# Designing an antibody against a DUF4351 protein

The target is a DUF4351 domain-containing protein from Fimbriiglobus ruber, possibly just one domain of it. The site consists of helical surface and adjoining loops.

Target sequence: MEMTESQVVNEWISRGEARGRLVGRRQSLLRLLTKRFSGAVPDEVVRFINEQESPEVLDHWFDAAVEVYTFPQFLAVLKM

Starting antibody Fv: VH: EVQLQESGPSLVKPSQTLSLTCSVTGDSVTSNAWSWIRKFPGNKLEYMGYIIQRGNTYYHPSLKSRISITRDTSKNQYYLQLNSVTTEDTATYYCASGDGSVWGAGTTVTVSS VL: DIVLTQSPATLSVTPGDSVSLSCRASQSVFIALHWYQQKSHESPRLLIKYISTRESGIPSRFSGSGSGTDFTLSINSVETEDFGMYFCQQTDAEPYTFGGGTKLEIK

Structure prediction before any mutation:
């Protein structure tokens, strides 16, 4: 069954909104890590964050990045 | 630019307490995590412990009964205290930022009668 | 405790040679593996953090790679200023530990 032109446009918008929310979450988390832990986020961590497709996991990681005391403690959350 | 400098005695007698100071310039002692690391004769490095921004500490388990890391915000310094030293505590002692990006020059402490 | 075993203990090279230094961990250290240089009468200098991230000001001839338990520091075209000791460190599990070091010396 072929989607109508209106259904195709709505699907595009929905995918764009989902992708925008992922990009926004990734960028906010990376910025927070840079500010809290003084300097460039390690390349491996950047890769882990950019490969994460779950907004819920990214939100969990953000909450951890606010709450932990040290970067190694953040990494312990990340590796789960 | 953050700079760290150790100070304290170069000779301590067995059973005494080793007390070292790390003076921090270019950063507040409460704005970062700070550590103590020592290097034994023979090039063995040991991570002794750290103090974080909130003031919580971590200590190496083998030292836990006799180590203390504290800080003084007004002097912008943090401290190592190691009780009941033996000749096995002879080492070069370094202060460092928690991420290892900045180190002091190190101070050599000999424990001898 | 996590033991880090570095090899070789000594590596003798001529300036211009390319070398690789090994660090093996007794269990996985995730990505929390770092490399330090220490020259005679100096404090340790952070070169590489978290396997492969070069610290600011470190020349591009230094690079790190590896995963889990097996890690490598590579120096492309060794310069005279590179001779000294090299240590790996893990910060995945407390107590944090260092390797025994590799001495890079002139042939």
């Amino acid at each position: 069954m072929e989607m109508t032109e209106s259904q195709v446009v709505n699907e595009w918008i929905s995918r764009g909104e989902a992708r925008g929310r992922l990009v926004g979450r990734r960028q906010s988390l990376l910025r927070l890590l840079t500010k809290r832990f003084s300097g460039a986020v390690p390349d491996e961590v950047v890769r882990f964050i950019n490969e994460q497709e779950s907004p819920e996991v990214l939100d969990h990681w953000f909450d951890a990045a606010v709450e932990v005391y040290t970067f190694p403690q953040f990494l312990a959350v990340l590796k789960m | 630019e953050v700079q760290l400098q150790e100070s304290g005695p170069s000779l301590v007698k067995p059973s005494q307490t080793l007390s070292l100071t790390c003076s921090v310039t270019g950063d507040s002692v409460t704005s970062n995590a700070w550590s103590w690391i020592r290097k034994f004769p023979g090039n063995k490095l040991e991570y002794m412990g750290y103090i974080i921004q909130r003031g919580n500490t971590y200590y190496h388990p083998s030292l836990k009964s006799r180590i203390s890391i504290t800080r003084d915000t007004s002097k912008n310094q943090y401290y190592l205290q190691l009780n009941s030293v033996t000749t096995e505590d002879t080492a070069t002692y370094y202060c460092a930022s928690g991420d290892g990006s900045v180190w002091g020059a190190g101070t050599t402490v000999t424990v001898s009668s | 405790d996590i033991v880090l075993t570095q090899s070789p203990a000594t590596l003798s090279v001529t300036p211009g040679d390319s070398v690789s230094l090994s660090c093996r961990a007794s269990q996985s250290v995730f990505i929390a593996l770092h490399w330090y240089q220490q020259k005679s009468h100096e404090s340790p200098r952070l070169l590489i953090k978290y396997i492969s991230t070069r610290e600011s000001g470190i020349p591009s001839r230094f690079s790190g790679s590896g995963s889990g338990t097996d890690f490598t520091l590579s120096i492309n075209s060794v310069e005279t200023e590179d001779f000294g000791m090299y240590f790996c460190q893990q910060t995945d599990a407390e107590p944090y530990t260092f390797g025994g070091g590799t001495k890079l010396e002139i042939k």

Every structure and binding effect here is computed, not measured. Numbering runs sequentially along each chain, without an antibody numbering scheme. Each step modifies the reference, the best design so far.

## Step 1

Problem: Indicate whether phenylalanine in place of both heavy-chain Gly98 and light-chain Ile31 raises, lowers or preserves predicted binding.

Solution: It raises it greatly, giving a new reference. Gly98 has no stable contact, whereas heavy-chain Phe98 lies against target Thr70 and Pro72. Light-chain position 31 keeps target Glu44 and trades Leu75 for Phe48, while light-chain Ser52 gains a hydrogen bond to Glu44. Both rings plausibly bury more nonpolar surface, though their contributions cannot be separated.

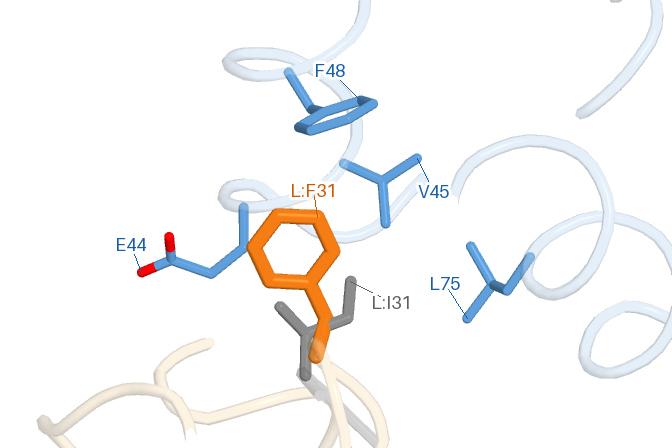
Phenylalanine (orange) in place of light-chain Ile31 (gray), with target Glu44, Val45, Phe48 and Leu75 (blue). Each close-up shows one of several predicted models, with close polar atoms joined by dashes; some don't hold up in repeat predictions, and the text doesn't count them.

## Step 2

Problem: Do tyrosine in place of light-chain Phe30 and tryptophan in place of light-chain Ser52 improve the modelled fit?

Solution: No, predicted binding worsens sharply, with no reliable pose to inspect. In the reference, Phe30 nestles among target Phe48, Leu75, Leu78 and Lys79, where a hydroxyl may be unwelcome. Bulky tryptophan may also disrupt Ser52's hydrogen bond to target Glu44.

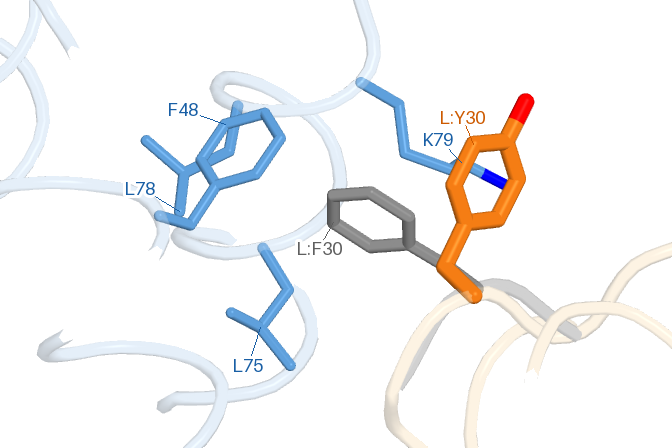
Tyrosine in place of light-chain Phe30, overlaid on the reference pose, with target Phe48, Leu75, Leu78 and Lys79.

## Step 3

Problem: Say whether tryptophan in place of heavy-chain Phe98, with methionine in place of light-chain Phe31, raises predicted binding.

Solution: It doesn't; it lowers it greatly, and the pose becomes uncertain. Tryptophan may be too large beside target Thr70 and Pro72, and flexible methionine lacks the flat face Phe31 offers target Phe48.

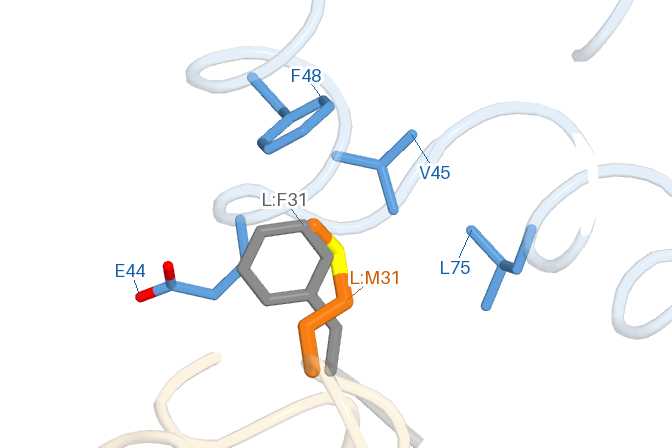
Methionine in place of light-chain Phe31, with target Glu44, Val45, Phe48 and Leu75.

## Step 4

Problem: Is predicted binding impaired by phenylalanine in place of heavy-chain Ile52, valine in place of light-chain Thr53 and arginine in place of light-chain Tyr96?

Solution: Yes, severely, and no dependable pose emerges. Valine cannot reproduce Thr53's hydrogen bond to the target Asp43 backbone. Phenylalanine might crowd target Tyr69, which Ile52 contacts, and arginine introduces charge where Tyr96 grazes target Pro72.

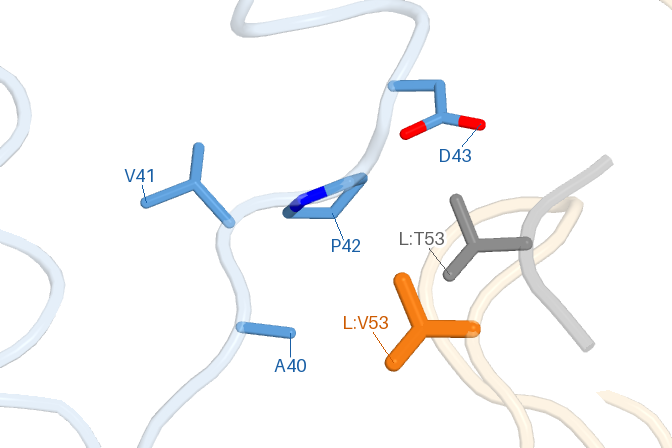
Valine in place of light-chain Thr53, with target Ala40, Val41, Pro42 and Asp43.

## Step 5

Problem: Indicate how predicted binding responds to three light-chain substitutions: isoleucine in place of Phe30, leucine in place of Phe31 and valine in place of Thr53.

Solution: It drops steeply, leaving the pose unresolved. Both rings normally meet target Phe48, and smaller branched side chains may cover it poorly. Thr53's hydroxyl also disappears, so the cause remains ambiguous.

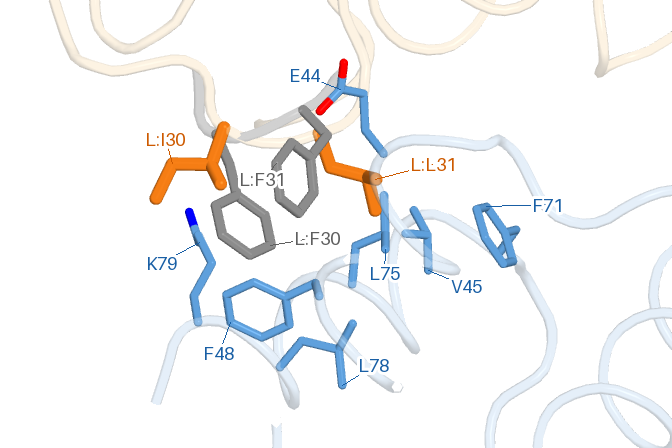
Isoleucine and leucine in place of light-chain Phe30 and Phe31, overlaid on the reference pose, near target Phe48 and Leu75.

## Step 6

Problem: Do tryptophan in place of heavy-chain Arg54, isoleucine in place of heavy-chain Phe98 and tyrosine in place of light-chain Thr53 improve modelled complementarity?

Solution: No, predicted binding is far worse, without a trustworthy pose. Arg54's hydrogen bond to target Tyr69 and Phe98's ring against target Pro72 are both given up. Tyrosine may also overfill Thr53's space beside target Pro42.

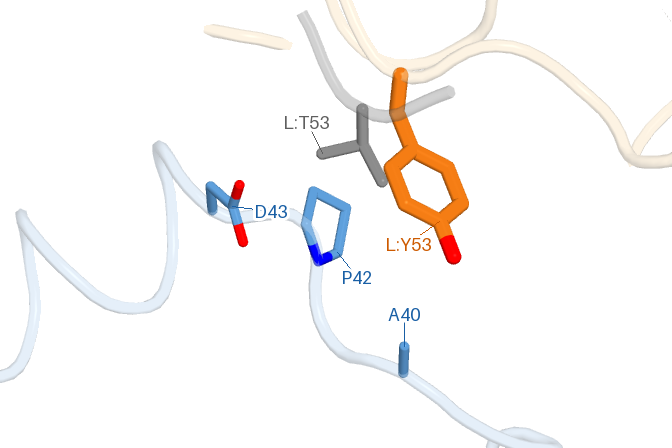
Tyrosine in place of light-chain Thr53, with target Ala40, Pro42 and Asp43.

## Step 7

Problem: Say whether isoleucine in place of light-chain Ser52, with asparagine in place of light-chain Tyr96, raises predicted binding.

Solution: It doesn't; it lowers it sharply, and the antibody's placement is uncertain. Isoleucine's side chain cannot hydrogen-bond to target Glu44. Tyr96 only brushes target Pro72, but its ring might support neighbouring loops.

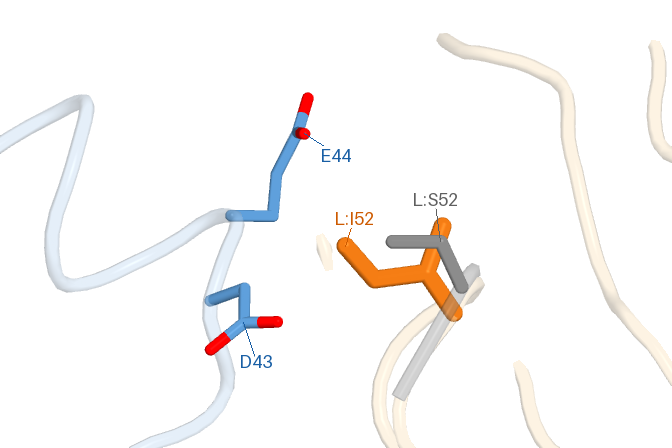
Isoleucine in place of light-chain Ser52, with target Asp43 and Glu44.

## Step 8

Problem: Is predicted binding impaired by lysine in place of heavy-chain Arg54 and isoleucine in place of light-chain Asp92?

Solution: Not at all; it is enhanced, and both join the reference. Asp92's salt bridge to target Lys79 gives way to Ile92 packing against Leu75, Ala76 and Lys79. On the light chain, Ser28 gains a backbone hydrogen bond to target Lys79, Phe31 reaches Val45 and Thr91 reaches Pro72. This broader contact plausibly outweighs the losses: Lys54 has no stable hold on target Tyr69 here, and light-chain Thr53 loses its hydrogen bond.

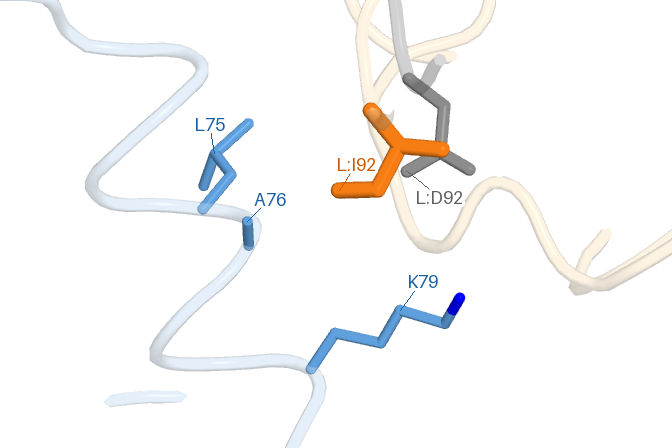
Isoleucine in place of light-chain Asp92, with target Leu75, Ala76 and Lys79.

## Step 9

Problem: Indicate the predicted effect of three light-chain substitutions: glutamine in place of Phe30, histidine in place of Phe31 and methionine in place of Tyr50.

Solution: Modelled binding falls greatly, with no credible pose. Glutamine and histidine bring polarity to the greasy patch around target Phe48. Methionine removes the ring resting on target Pro42, Phe71 and Leu75, probably weakening the packing further.

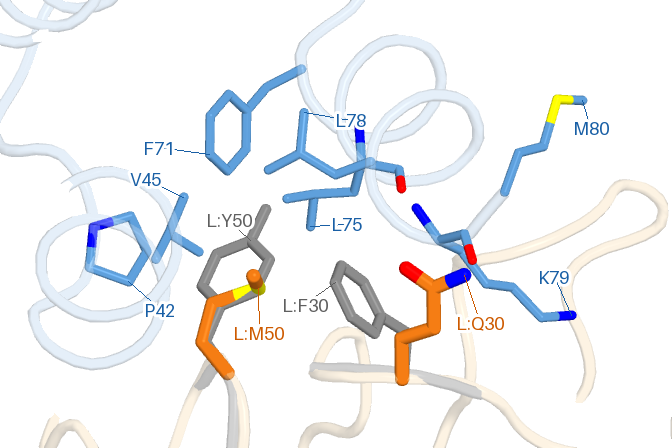
Glutamine and methionine in place of light-chain Phe30 and Tyr50, overlaid on the reference pose, near target Pro42, Phe71, Leu75 and Leu78.

## Step 10

Problem: Does the modelled fit improve with tyrosine in place of both heavy-chain Asn56 and light-chain Phe30, plus threonine in place of light-chain Tyr50?

Solution: No, predicted binding worsens greatly, and no pose is convincing. Asn56 only skims target Tyr69, so the light-chain changes are likelier causes. Threonine is probably too short to span target Pro42, Phe71 and Leu75, and Tyr30 again adds a hydroxyl near target leucines.

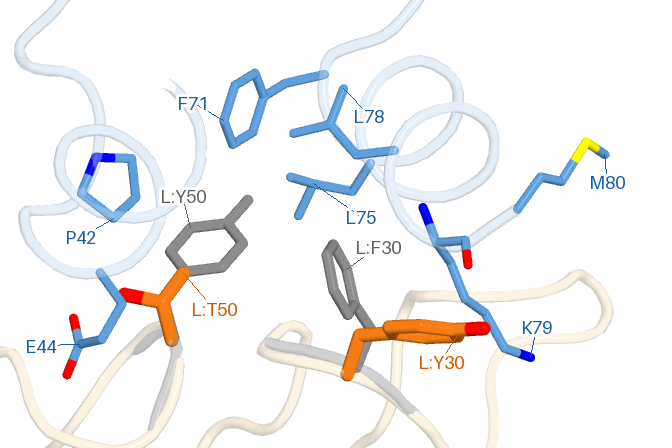
Tyrosine and threonine in place of light-chain Phe30 and Tyr50, overlaid on the reference pose, near target Pro42, Phe71, Leu75 and Leu78.

## Step 11

Problem: Say whether valine in place of heavy-chain Tyr50, with serine in place of light-chain Phe30, raises predicted binding.

Solution: It doesn't; it lowers it steeply, leaving the pose in doubt. Small, polar serine would likely uncover target Phe48, Leu75 and Leu78. Heavy-chain Tyr50 only grazes target Thr70 and Gln73, though losing it may matter too.

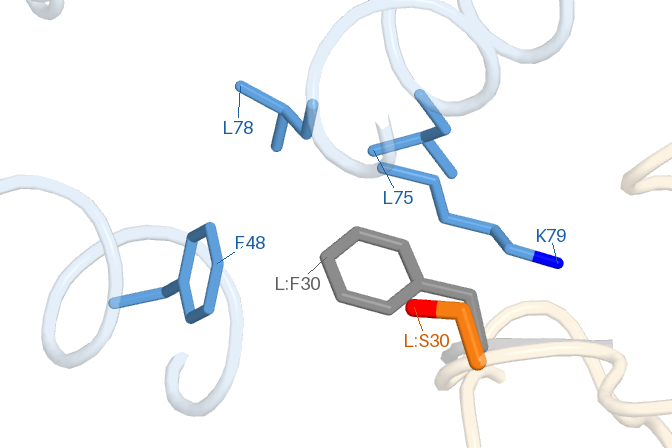
Serine in place of light-chain Phe30, with target Phe48, Leu75, Leu78 and Lys79.

## Step 12

Problem: Is predicted binding impaired by leucine in place of light-chain Ser28 and tyrosine in place of both light-chain Phe31 and Glu94?

Solution: Yes, badly, and no reliable pose results. A hydroxyl at position 31 may sit poorly against target Glu44, Val45 and Phe48. Ser28 bonds to target Lys79 through backbone and Glu94 scarcely meets target Gln73, so their contacts explain little.

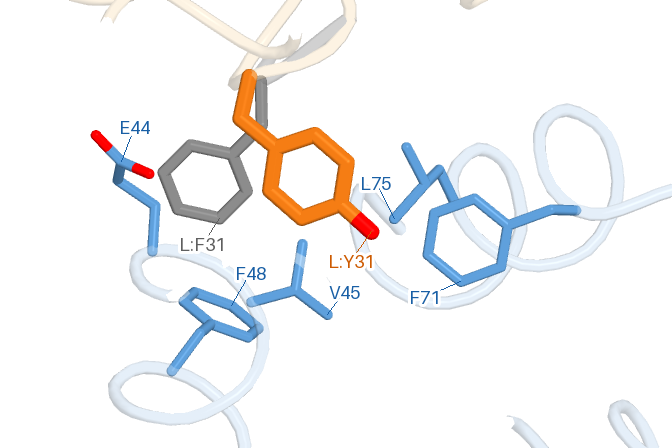
Tyrosine in place of light-chain Phe31, overlaid on the reference pose, near target Glu44, Val45 and Phe48.

## Step 13

Problem: Indicate how predicted binding responds to serine in place of heavy-chain Thr30, asparagine in place of light-chain Thr91 and glutamate in place of light-chain Ala93.

Solution: It rises, and all three enter the reference. The contacts do not explain why. Asn91 meets target Pro72 as threonine does, the other two positions have no stable contact before or after, and light-chain Ile92 loses touch with target Lys79.

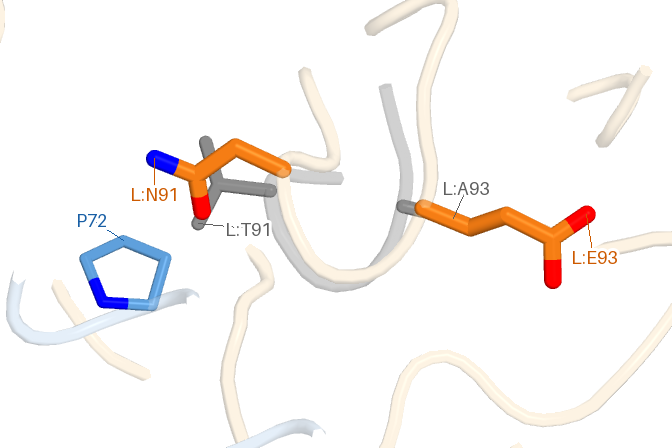
Asparagine and glutamate in place of light-chain Thr91 and Ala93, with target Pro72.

## Step 14

Problem: Do arginine in place of heavy-chain Lys54, isoleucine in place of light-chain Phe31 and threonine in place of light-chain Asn91 improve the modelled fit?

Solution: No, predicted binding worsens. In this reference Lys54 hydrogen-bonds to target Tyr69, whereas arginine only rests against it. Ile31 keeps target Glu44 but trades Val45 and Phe48 for Leu75, and position 91 retains Pro72. New packing elsewhere, on target Thr70, Pro72 and Lys79, apparently fails to compensate.

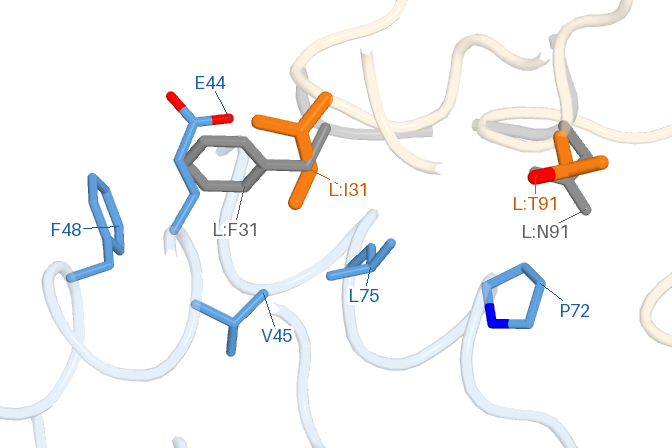
Isoleucine and threonine in place of light-chain Phe31 and Asn91, with target Glu44, Val45, Phe48, Pro72 and Leu75.

## Step 15

Problem: Say whether tryptophan in place of heavy-chain Tyr50, with tyrosine in place of heavy-chain Ile52, raises predicted binding.

Solution: It doesn't; it is essentially flat, so the reference stays. Position 50 moves from brushing target Gln73 to packing against Thr70. Tyr52 keeps target Tyr69, joined by heavy-chain Asn56 and Tyr58, and light-chain Phe31 adds target Leu75. This region seems to tolerate larger rings without rewarding them.

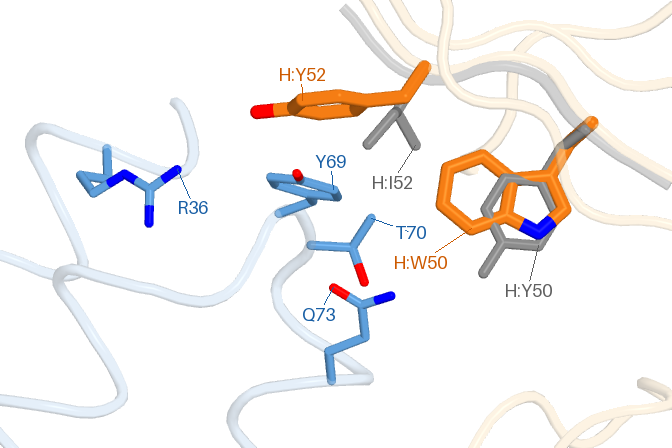
Tryptophan and tyrosine in place of heavy-chain Tyr50 and Ile52, with target Arg36, Tyr69, Thr70 and Gln73.

## The resulting design

The best design comes from step 13 and carries the substitutions of steps 1, 8 and 13. It is predicted to bind far better than the start, with a confidently modelled interface.

Final sequence: VH: EVQLQESGPSLVKPSQTLSLTCSVTGDSVSSNAWSWIRKFPGNKLEYMGYIIQKGNTYYHPSLKSRISITRDTSKNQYYLQLNSVTTEDTATYYCASFDGSVWGAGTTVTVSS VL: DIVLTQSPATLSVTPGDSVSLSCRASQSVFFALHWYQQKSHESPRLLIKYISTRESGIPSRFSGSGSGTDFTLSINSVETEDFGMYFCQQNIEEPYTFGGGTKLEIK

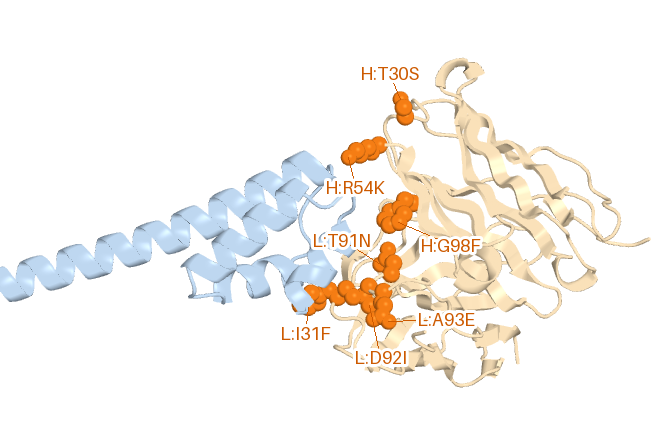
The final complex, with the target pale blue, the antibody pale orange and side chains differing from the start as orange spheres.

## What the target wants

The predictions favor aromatic cover for the target's hydrophobic face: light-chain Phe30 on Phe48, Leu75 and Leu78, Phe31 on Val45 and Phe48, and Tyr50 on Pro42, Phe71 and Leu75. Heavy-chain Phe98 extends this to Thr70 and Pro72, and nonpolar light-chain Ile92 to Leu75 and Ala76.

Around that core, they favor hydrogen bonds from light-chain Ser52 to target Glu44, light-chain Ser28 to Lys79, and heavy-chain Lys54 to Tyr69, which heavy-chain Ile52 also contacts.

They disfavor smaller or more polar replacements for the core rings, even tyrosine for phenylalanine, as well as tryptophan at heavy-chain 98 and bulk at light-chain 52. Since substitutions always come in groups, these preferences are inferences rather than isolated effects.